# Interface mutations in a minibinder against ribonuclease VapC

The starting design was an 81-residue helical minibinder, modelled with its first helix lying against ribonuclease VapC from Actinomycetes.

Target sequence: MIVIDCSSLVHFLLDHGTTGTAIRERVGHADTLAAPGLLDYEITSAIFGLARGRRGGKPKITEKEAAKAITDYQALALDLHPTLALWPRVRDLSSNLSAYDAHYVALAETFGVPLITSDARIERSGAARCTIETFEATTA

Starting binder sequence: MSILEVAFRMRVRSAMAEIRADGRLSPAEKKAAIRESIYENLRITGAVLTEANKERMAAEVAEALPEAGVTEEDVREWLNS

This is the structural model for those sequences.
Amino acid sequence: MIVIDCSSLVHFLLDHGTTGTAIRERVGHADTLAAPGLLDYEITSAIFGLARGRRGGKPKITEKEAAKAITDYQALALDLHPTLALWPRVRDLSSNLSAYDAHYVALAETFGVPLITSDARIERSGAARCTIETFEATTA
Amino acid sequence: MSILEVAFRMRVRSAMAEIRADGRLSPAEKKAAIRESIYENLRITGAVLTEANKERMAAEVAEALPEAGVTEEDVREWLNS
Repeated sequence: MIVIDCSSLVHFLLDHGTTGTAIRERVGHADTLAAPGLLDYEITSAIFGLARGRRGGKPKITEKEAAKAITDYQALALDLHPTLALWPRVRDLSSNLSAYDAHYVALAETFGVPLITSDARIERSGAARCTIETFEATTA
Repeated sequence: MSILEVAFRMRVRSAMAEIRADGRLSPAEKKAAIRESIYENLRITGAVLTEANKERMAAEVAEALPEAGVTEEDVREWLNS
């Protein structure tokens, strides 16, 4: 089992370069892919944001690419978990992480499994008691 | 590994865990259930597996369901259907 966050899942679905390839290889060799239930909301928000463009920005993907990314996400059949019961640990982690990131870390700690992320700040925080596997995007 | 190949592997692993835990299924029923799950998930995902990943999948399924008499050769046959 591994836990995946939204940042790395976006790369999994949309990054055709080395970072996306590395994440797909890592995930494809895991026995189970888990996340907090909030991932449904985060991934759809991220994909639609890329398709619409942010305020003042141009779209990064087409509507067809966005629809495919969502269909591919559904096909993964992630093991989604409620995480509100973890709120005491989420509160403690929130001193160093966003509340959203804290839910992912708390879930990974509870299962005793790695968290897969593309957000280097989670690992750098030093707050997690689980393994953090960071897959940073290579940007110019 | 492609996104759809990853999706296929995840869905089959989930099915194996469910089938293995189902105490109502005989060994023969478990073998039939995993065969049908593989066919259905190939159709649903549209996955095209590399030969190397077919071999890995065959080994994984055979190891997960030893009581069902599922062999690597069985799974290779199903993956090539």

On binder helix 1, I3, V6 and A7 covered a largely nonpolar target surface that included F12, L13, V27, A75 and L76, while binder M10 rested on target T32. Binder R9, R11 and R13 donated hydrogen bonds to the target backbone. Outside this helix, binder M1 met target E25 and G28, and binder R56 reached from helix 3 to target H29.

All structures and binding outcomes were computed rather than measured. Each mutant was made from, and compared with, the best design up to that point, termed the reference.

## 1. L4R

The L4R mutant was predicted to be an impaired binder. L4, on binder helix 1, had only grazed target D72, and with arginine there the complex could not be modelled reliably. So marginal a contact did not explain the result, although a positive charge may have been unwelcome near target K68.

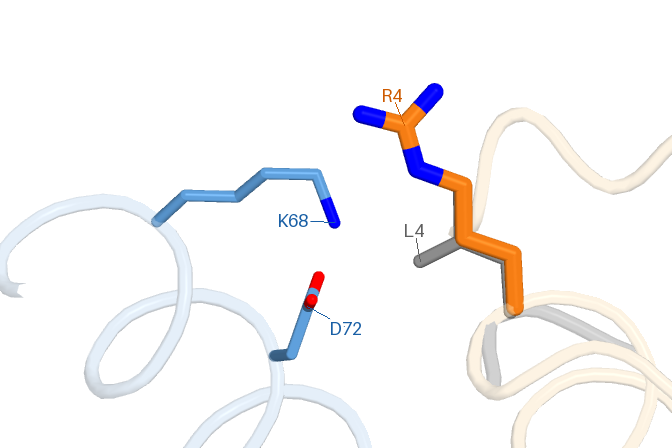
Binder mutation L4R, with the old side chain in gray, the new one in orange, and target K68 and D72 in blue. Each close-up shows one of several predicted models, with close polar atoms joined by dashes; some don't hold up in repeat predictions, and the text doesn't count them.

## 2. R11E

Predicted binding by the R11E mutant trailed far behind that of the reference. Binder R11 had donated a hydrogen bond from helix 1 to the backbone of target A75, and the mutant found no dependable placement. Glutamate cannot donate such a bond and is repelled by carbonyl oxygens, so the charge reversal probably removed an anchor.

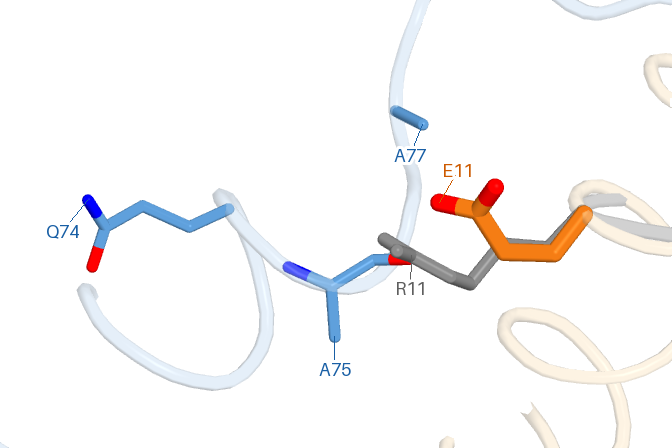
R11E superimposed on the reference pose, beside target Q74, A75 and A77.

## 3. R13H/E72P

R13H/E72P was flagged as probably much looser than the reference, and its position on the target was uncertain. On binder helix 1, R13 had hydrogen-bonded to the backbone of target G28 and A30 and leaned on D31. Binder E72, in helix 4, had made no persistent contact. Histidine may have been too short, or proline may have disturbed helix 4, but the effects were not separated.

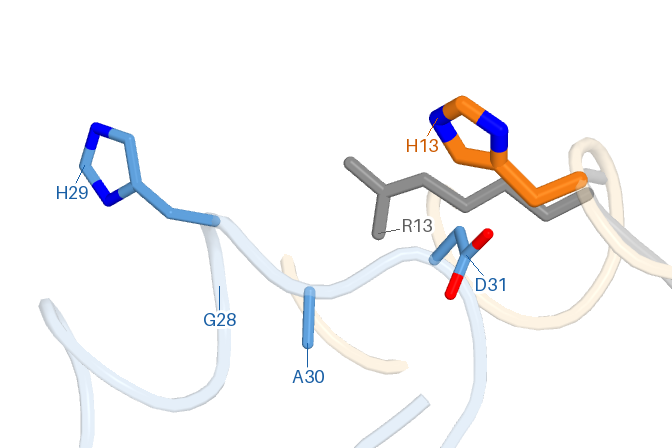
R13H with target G28, H29, A30 and D31.

## 4. M1Q

Against the reference, M1Q was computed to bind far more weakly. M1, in the binder's N-terminal loop, had formed a backbone hydrogen bond to target E25 and lain against G28. No convincing complex emerged for the mutant. Because glutamine offers the same backbone, the loss plausibly reflected the exchange of a nonpolar thioether for a polar amide.

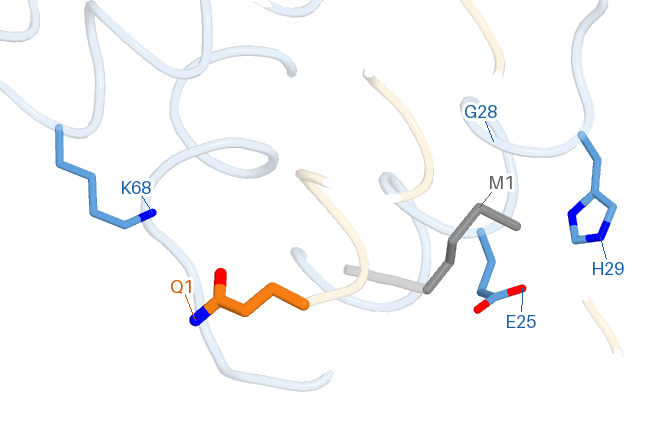
M1Q overlaid on the reference pose, with target E25, G28, H29 and K68.

## 5. V6Y

Our calculations indicated that V6Y strongly disfavored complex formation. Binder V6 had sat on the contact face of helix 1, against target F12, V27 and G28, and the mutant adopted no well-defined binding mode. A site that suited compact valine probably lacked room for a phenol ring. The starting design remained the reference.

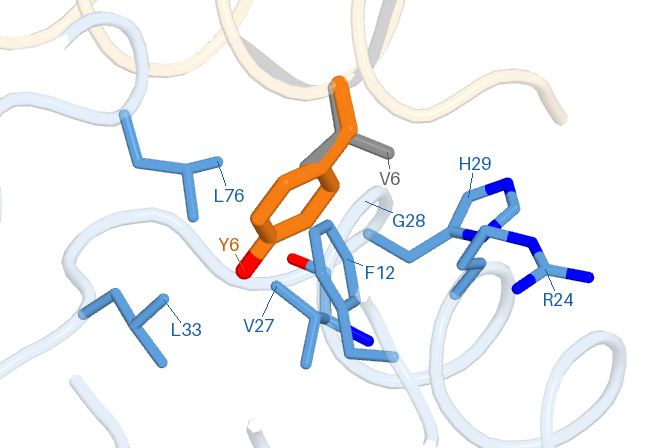
V6Y placed on the reference pose, among target residues including F12, R24, V27 and G28.

## 6. A17R

For A17R, the computed verdict was an improved binder. A17, farther along binder helix 1, had made no lasting contact, whereas arginine hydrogen-bonded to the backbone of target D31 and to T32. Its length and terminal donors apparently extended the interface to where a target loop entered a strand. This mutant became the reference.

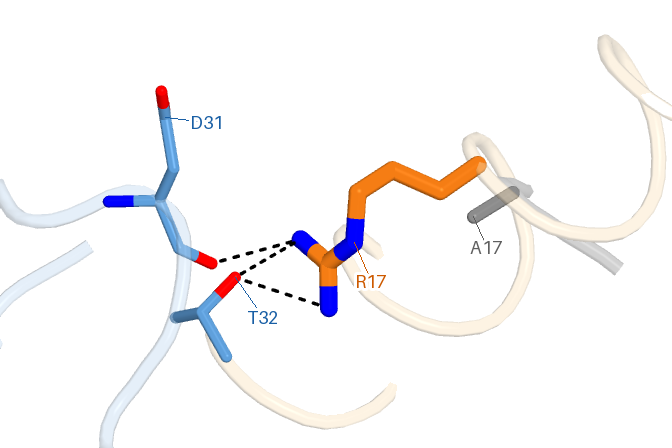
A17R with target D31 and T32.

## 7. I3L

Modelled binding by the I3L mutant fell far short of the reference. Near the start of binder helix 1, I3 had nestled against target F12, L13 and D72, but with leucine the binder could not be placed with confidence. The two isomers are similar in size and hydrophobicity, which suggested that this site was sensitive to shape and preferred a branch at the β-carbon.

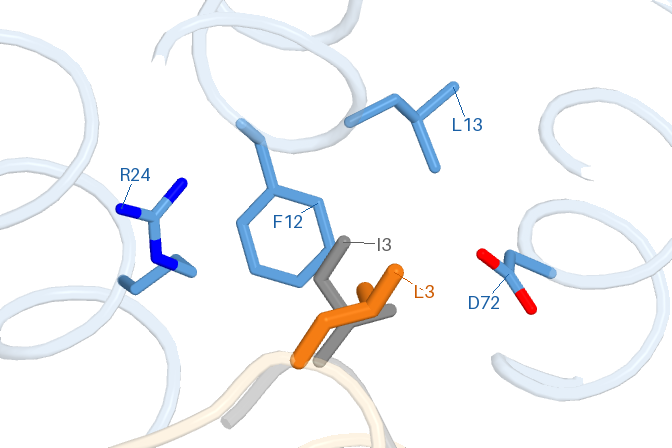
I3L with target F12, L13, R24 and D72.

## 8. M10L

M10L was expected to bind much more tightly than the reference. In the middle of binder helix 1, M10 had touched target V27, A30 and T32. Leucine instead lay against the target strand at T32 and L33, and binder M1 gained packing against target E25. A branched, less flexible side chain may have fitted this nonpolar site at a lower cost in mobility. M10L/A17R became the reference.

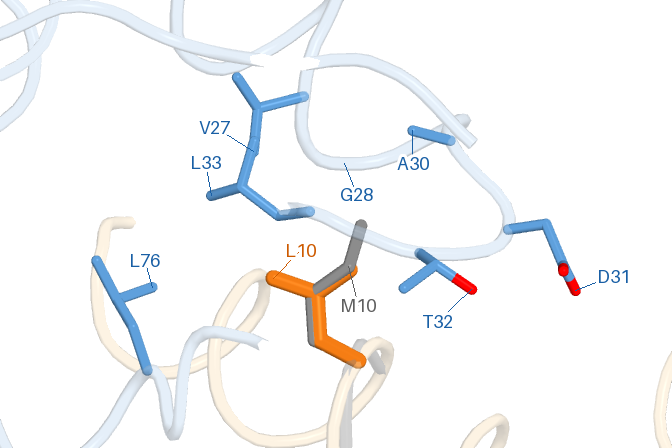
M10L amid target residues including V27, A30, T32 and L33.

## 9. L10K/R13Y

Relative to the reference, L10K/R13Y was predicted to be far weaker. On binder helix 1, K10 kept leucine's contact with target L33, exchanged T32 for V27, and hydrogen-bonded to the backbone of V27 and A30. Binder Y13 merely brushed target A30 and D31, without arginine's backbone bonds to G28 and A30.

Binder R17 and R56 gained contacts with target T32 and H29, respectively, while binder M1 lost its packing against target E25. Partial burial of the lysine charge and removal of the arginine bonds were both plausible costs, and neither was isolated.

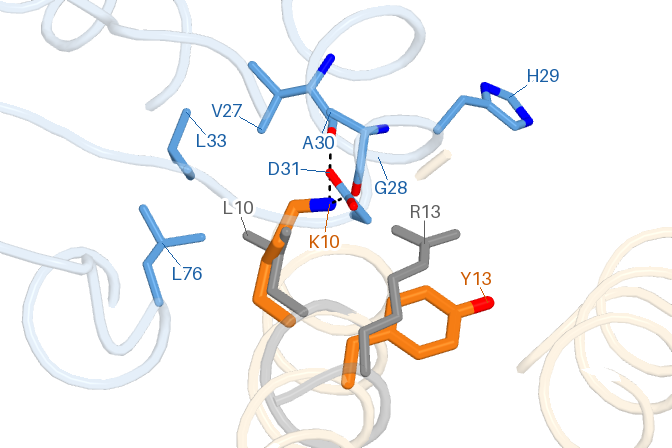
L10K/R13Y with target residues including V27, G28, A30, D31 and L33.

## 10. R13V

The calculations indicated that R13V disfavored association with the target. Valine preserved the contact from binder helix 1 to target D31 but could not hydrogen-bond to the backbone of G28 and A30. Binder R9 picked up contacts with target G28, H29 and A30, while binder M1 and L10 lost packing against target E25 and T32, respectively. R9 thus seemed an incomplete substitute for an arginine at position 13.

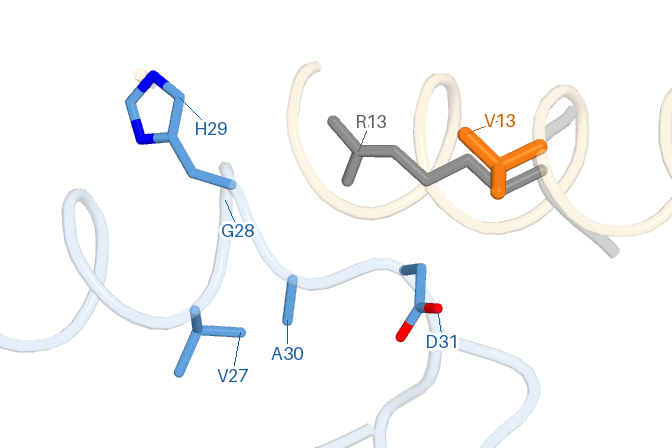
R13V beside the target segment from V27 to D31.

## 11. D22E

The D22E mutant was predicted to be a roughly equivalent binder. Neither aspartate nor glutamate at this binder loop position engaged the target consistently. Adding a methylene while retaining the charge presumably mattered little away from the interface, and the mutation was not carried forward.

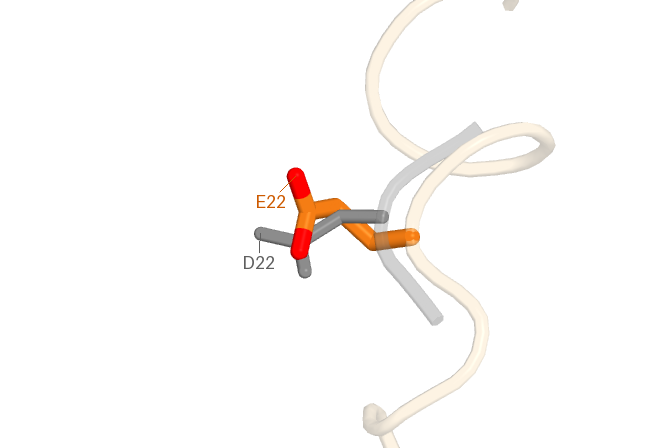
D22E, with no target residue near enough to be drawn.

## 12. I3F

Computed binding by the I3F mutant lagged far behind that of the reference. Like isoleucine at this position of binder helix 1, phenylalanine contacted target F12 and D72, but it no longer met L13. The flat ring probably fitted the site less closely, consistent with the shape preference inferred from I3L.

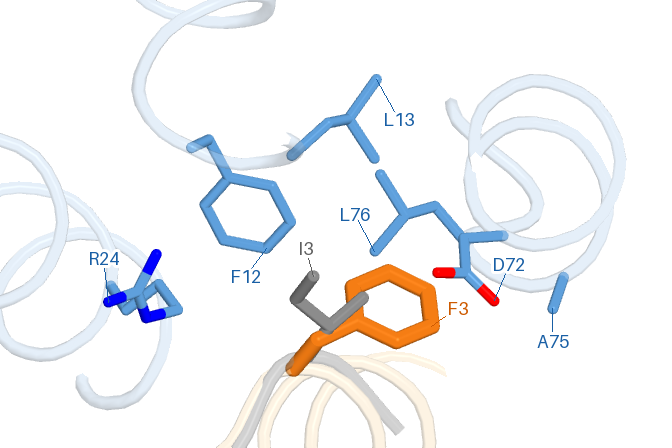
I3F among target residues including F12, L13 and D72.

## 13. A7F

A7F emerged from the predictions as probably far looser than the reference. On binder helix 1, phenylalanine retained alanine's contacts with target A75 and L76 and added D72. However, binder I3 lost target L13, binder L10 lost target T32, and binder R11 lost its hydrogen bond to the target A75 backbone. The ring appeared to act as a wedge, gaining local contact at its neighbors' expense.

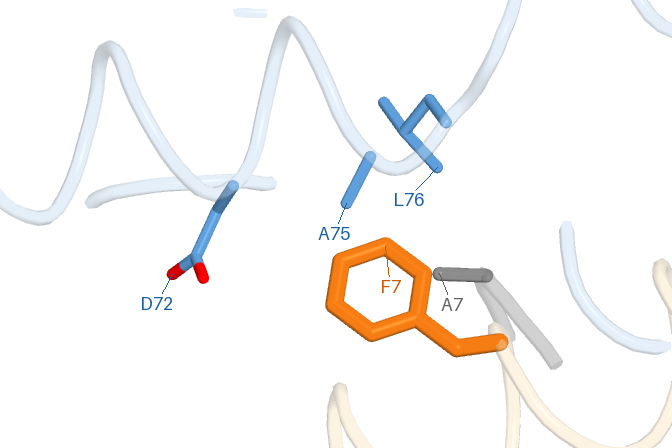
A7F with target D72, A75 and L76.

## 14. R17T

Compared with the reference, R17T gave weaker predicted binding. In the reference, R17 on binder helix 1 formed a salt bridge with target D31 in addition to its hydrogen bonds to the D31 backbone and T32. Threonine made no sustained contact. Although polar, it was probably too short to span the gap, as alanine had been.

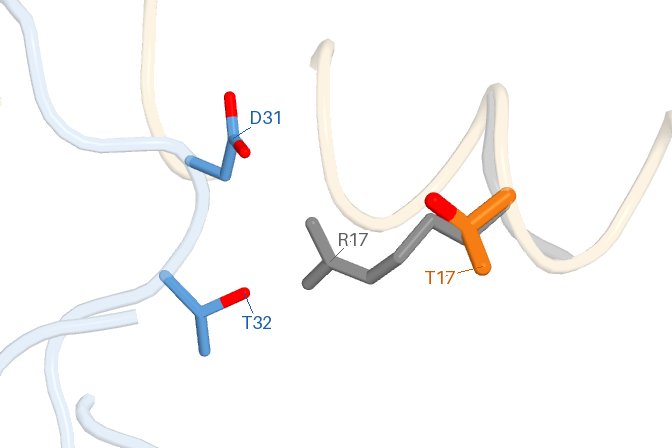
R17T with target D31 and T32.

## 15. I3Y

In our calculations, I3Y heavily disfavored complex formation. Isoleucine had seated this end of binder helix 1 on target F12, L13 and D72, whereas tyrosine yielded no trustworthy arrangement of the two chains. Together with leucine and phenylalanine, it pointed to a site matched to the contour of isoleucine. M10L/A17R remained the reference.

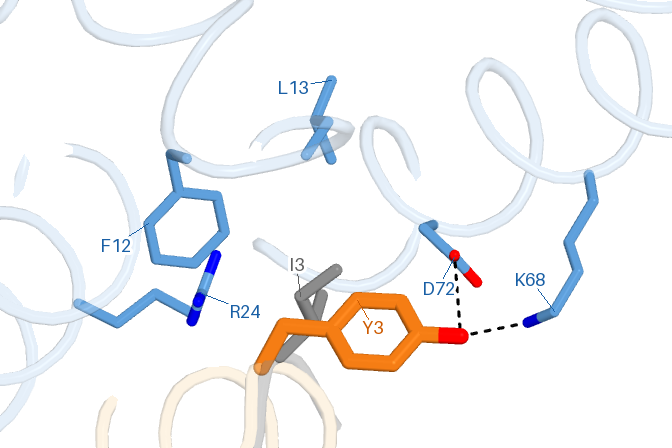
I3Y with target F12, L13, R24, K68 and D72.

## 16. L4E/R9F

The L4E/R9F mutant was computed to be an improved binder, and it became the reference. Both mutations lay on binder helix 1. Where L4 had skimmed target D72, E4 formed a salt bridge with target K68, despite lying near the like charge of D72. Binder F9 gave up arginine's hydrogen bond to the target G28 backbone and touched that residue only lightly.

Elsewhere, binder R56 gained packing against target H29, and binder L10 lost contact with target T32. A benefit from pairing with target K68 would agree with the decline seen for L4R, but neither mutation was tested alone, so the gain could not be assigned.

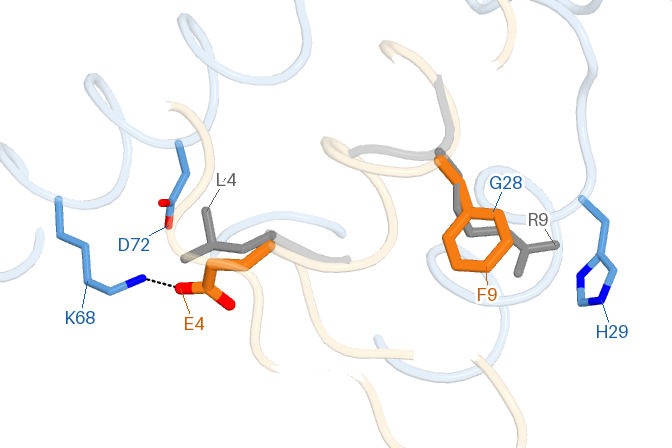
L4E/R9F with target G28, H29, K68 and D72.

## Final design and preferences of the target

The best design overall carried L4E/R9F/M10L/A17R. It was predicted to bind far better than the starting design, and its interface was modelled with confidence.

Final binder sequence: MSIEEVAFFLRVRSAMREIRADGRLSPAEKKAAIRESIYENLRITGAVLTEANKERMAAEVAEALPEAGVTEEDVREWLNS

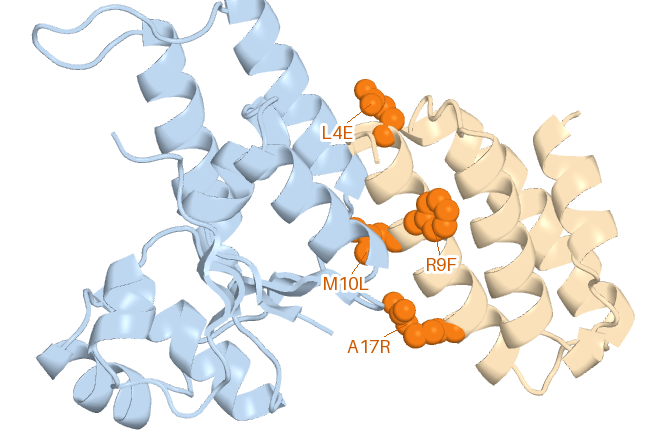
The whole final complex, with the target in pale blue, the binder in pale orange, and side chains that differ from the start as orange spheres.

The predictions favored a binder helix with a closely fitted nonpolar face: I3 against target F12 and L13, compact V6 against target F12, V27 and G28, small A7 against target A75 and L76, and L10 against target L33. At the binder's N terminus, methionine was preferred to glutamine.

Around that face, they favored long hydrogen-bond donors able to reach the target backbone. Binder R11 served target A75, binder R13 served target G28 and A30, and binder R17 served target D31 while also bonding to T32. Glutamate at binder position 4, near target K68, was favored in combination with phenylalanine at binder position 9.

The predictions argued against aromatic rings at binder positions 3, 6 and 7, and against even the conservative change to leucine at position 3. They also disfavored arginine at 4, glutamate at 11, short side chains at 13 or 17, and lysine at 10 paired with tyrosine at 13.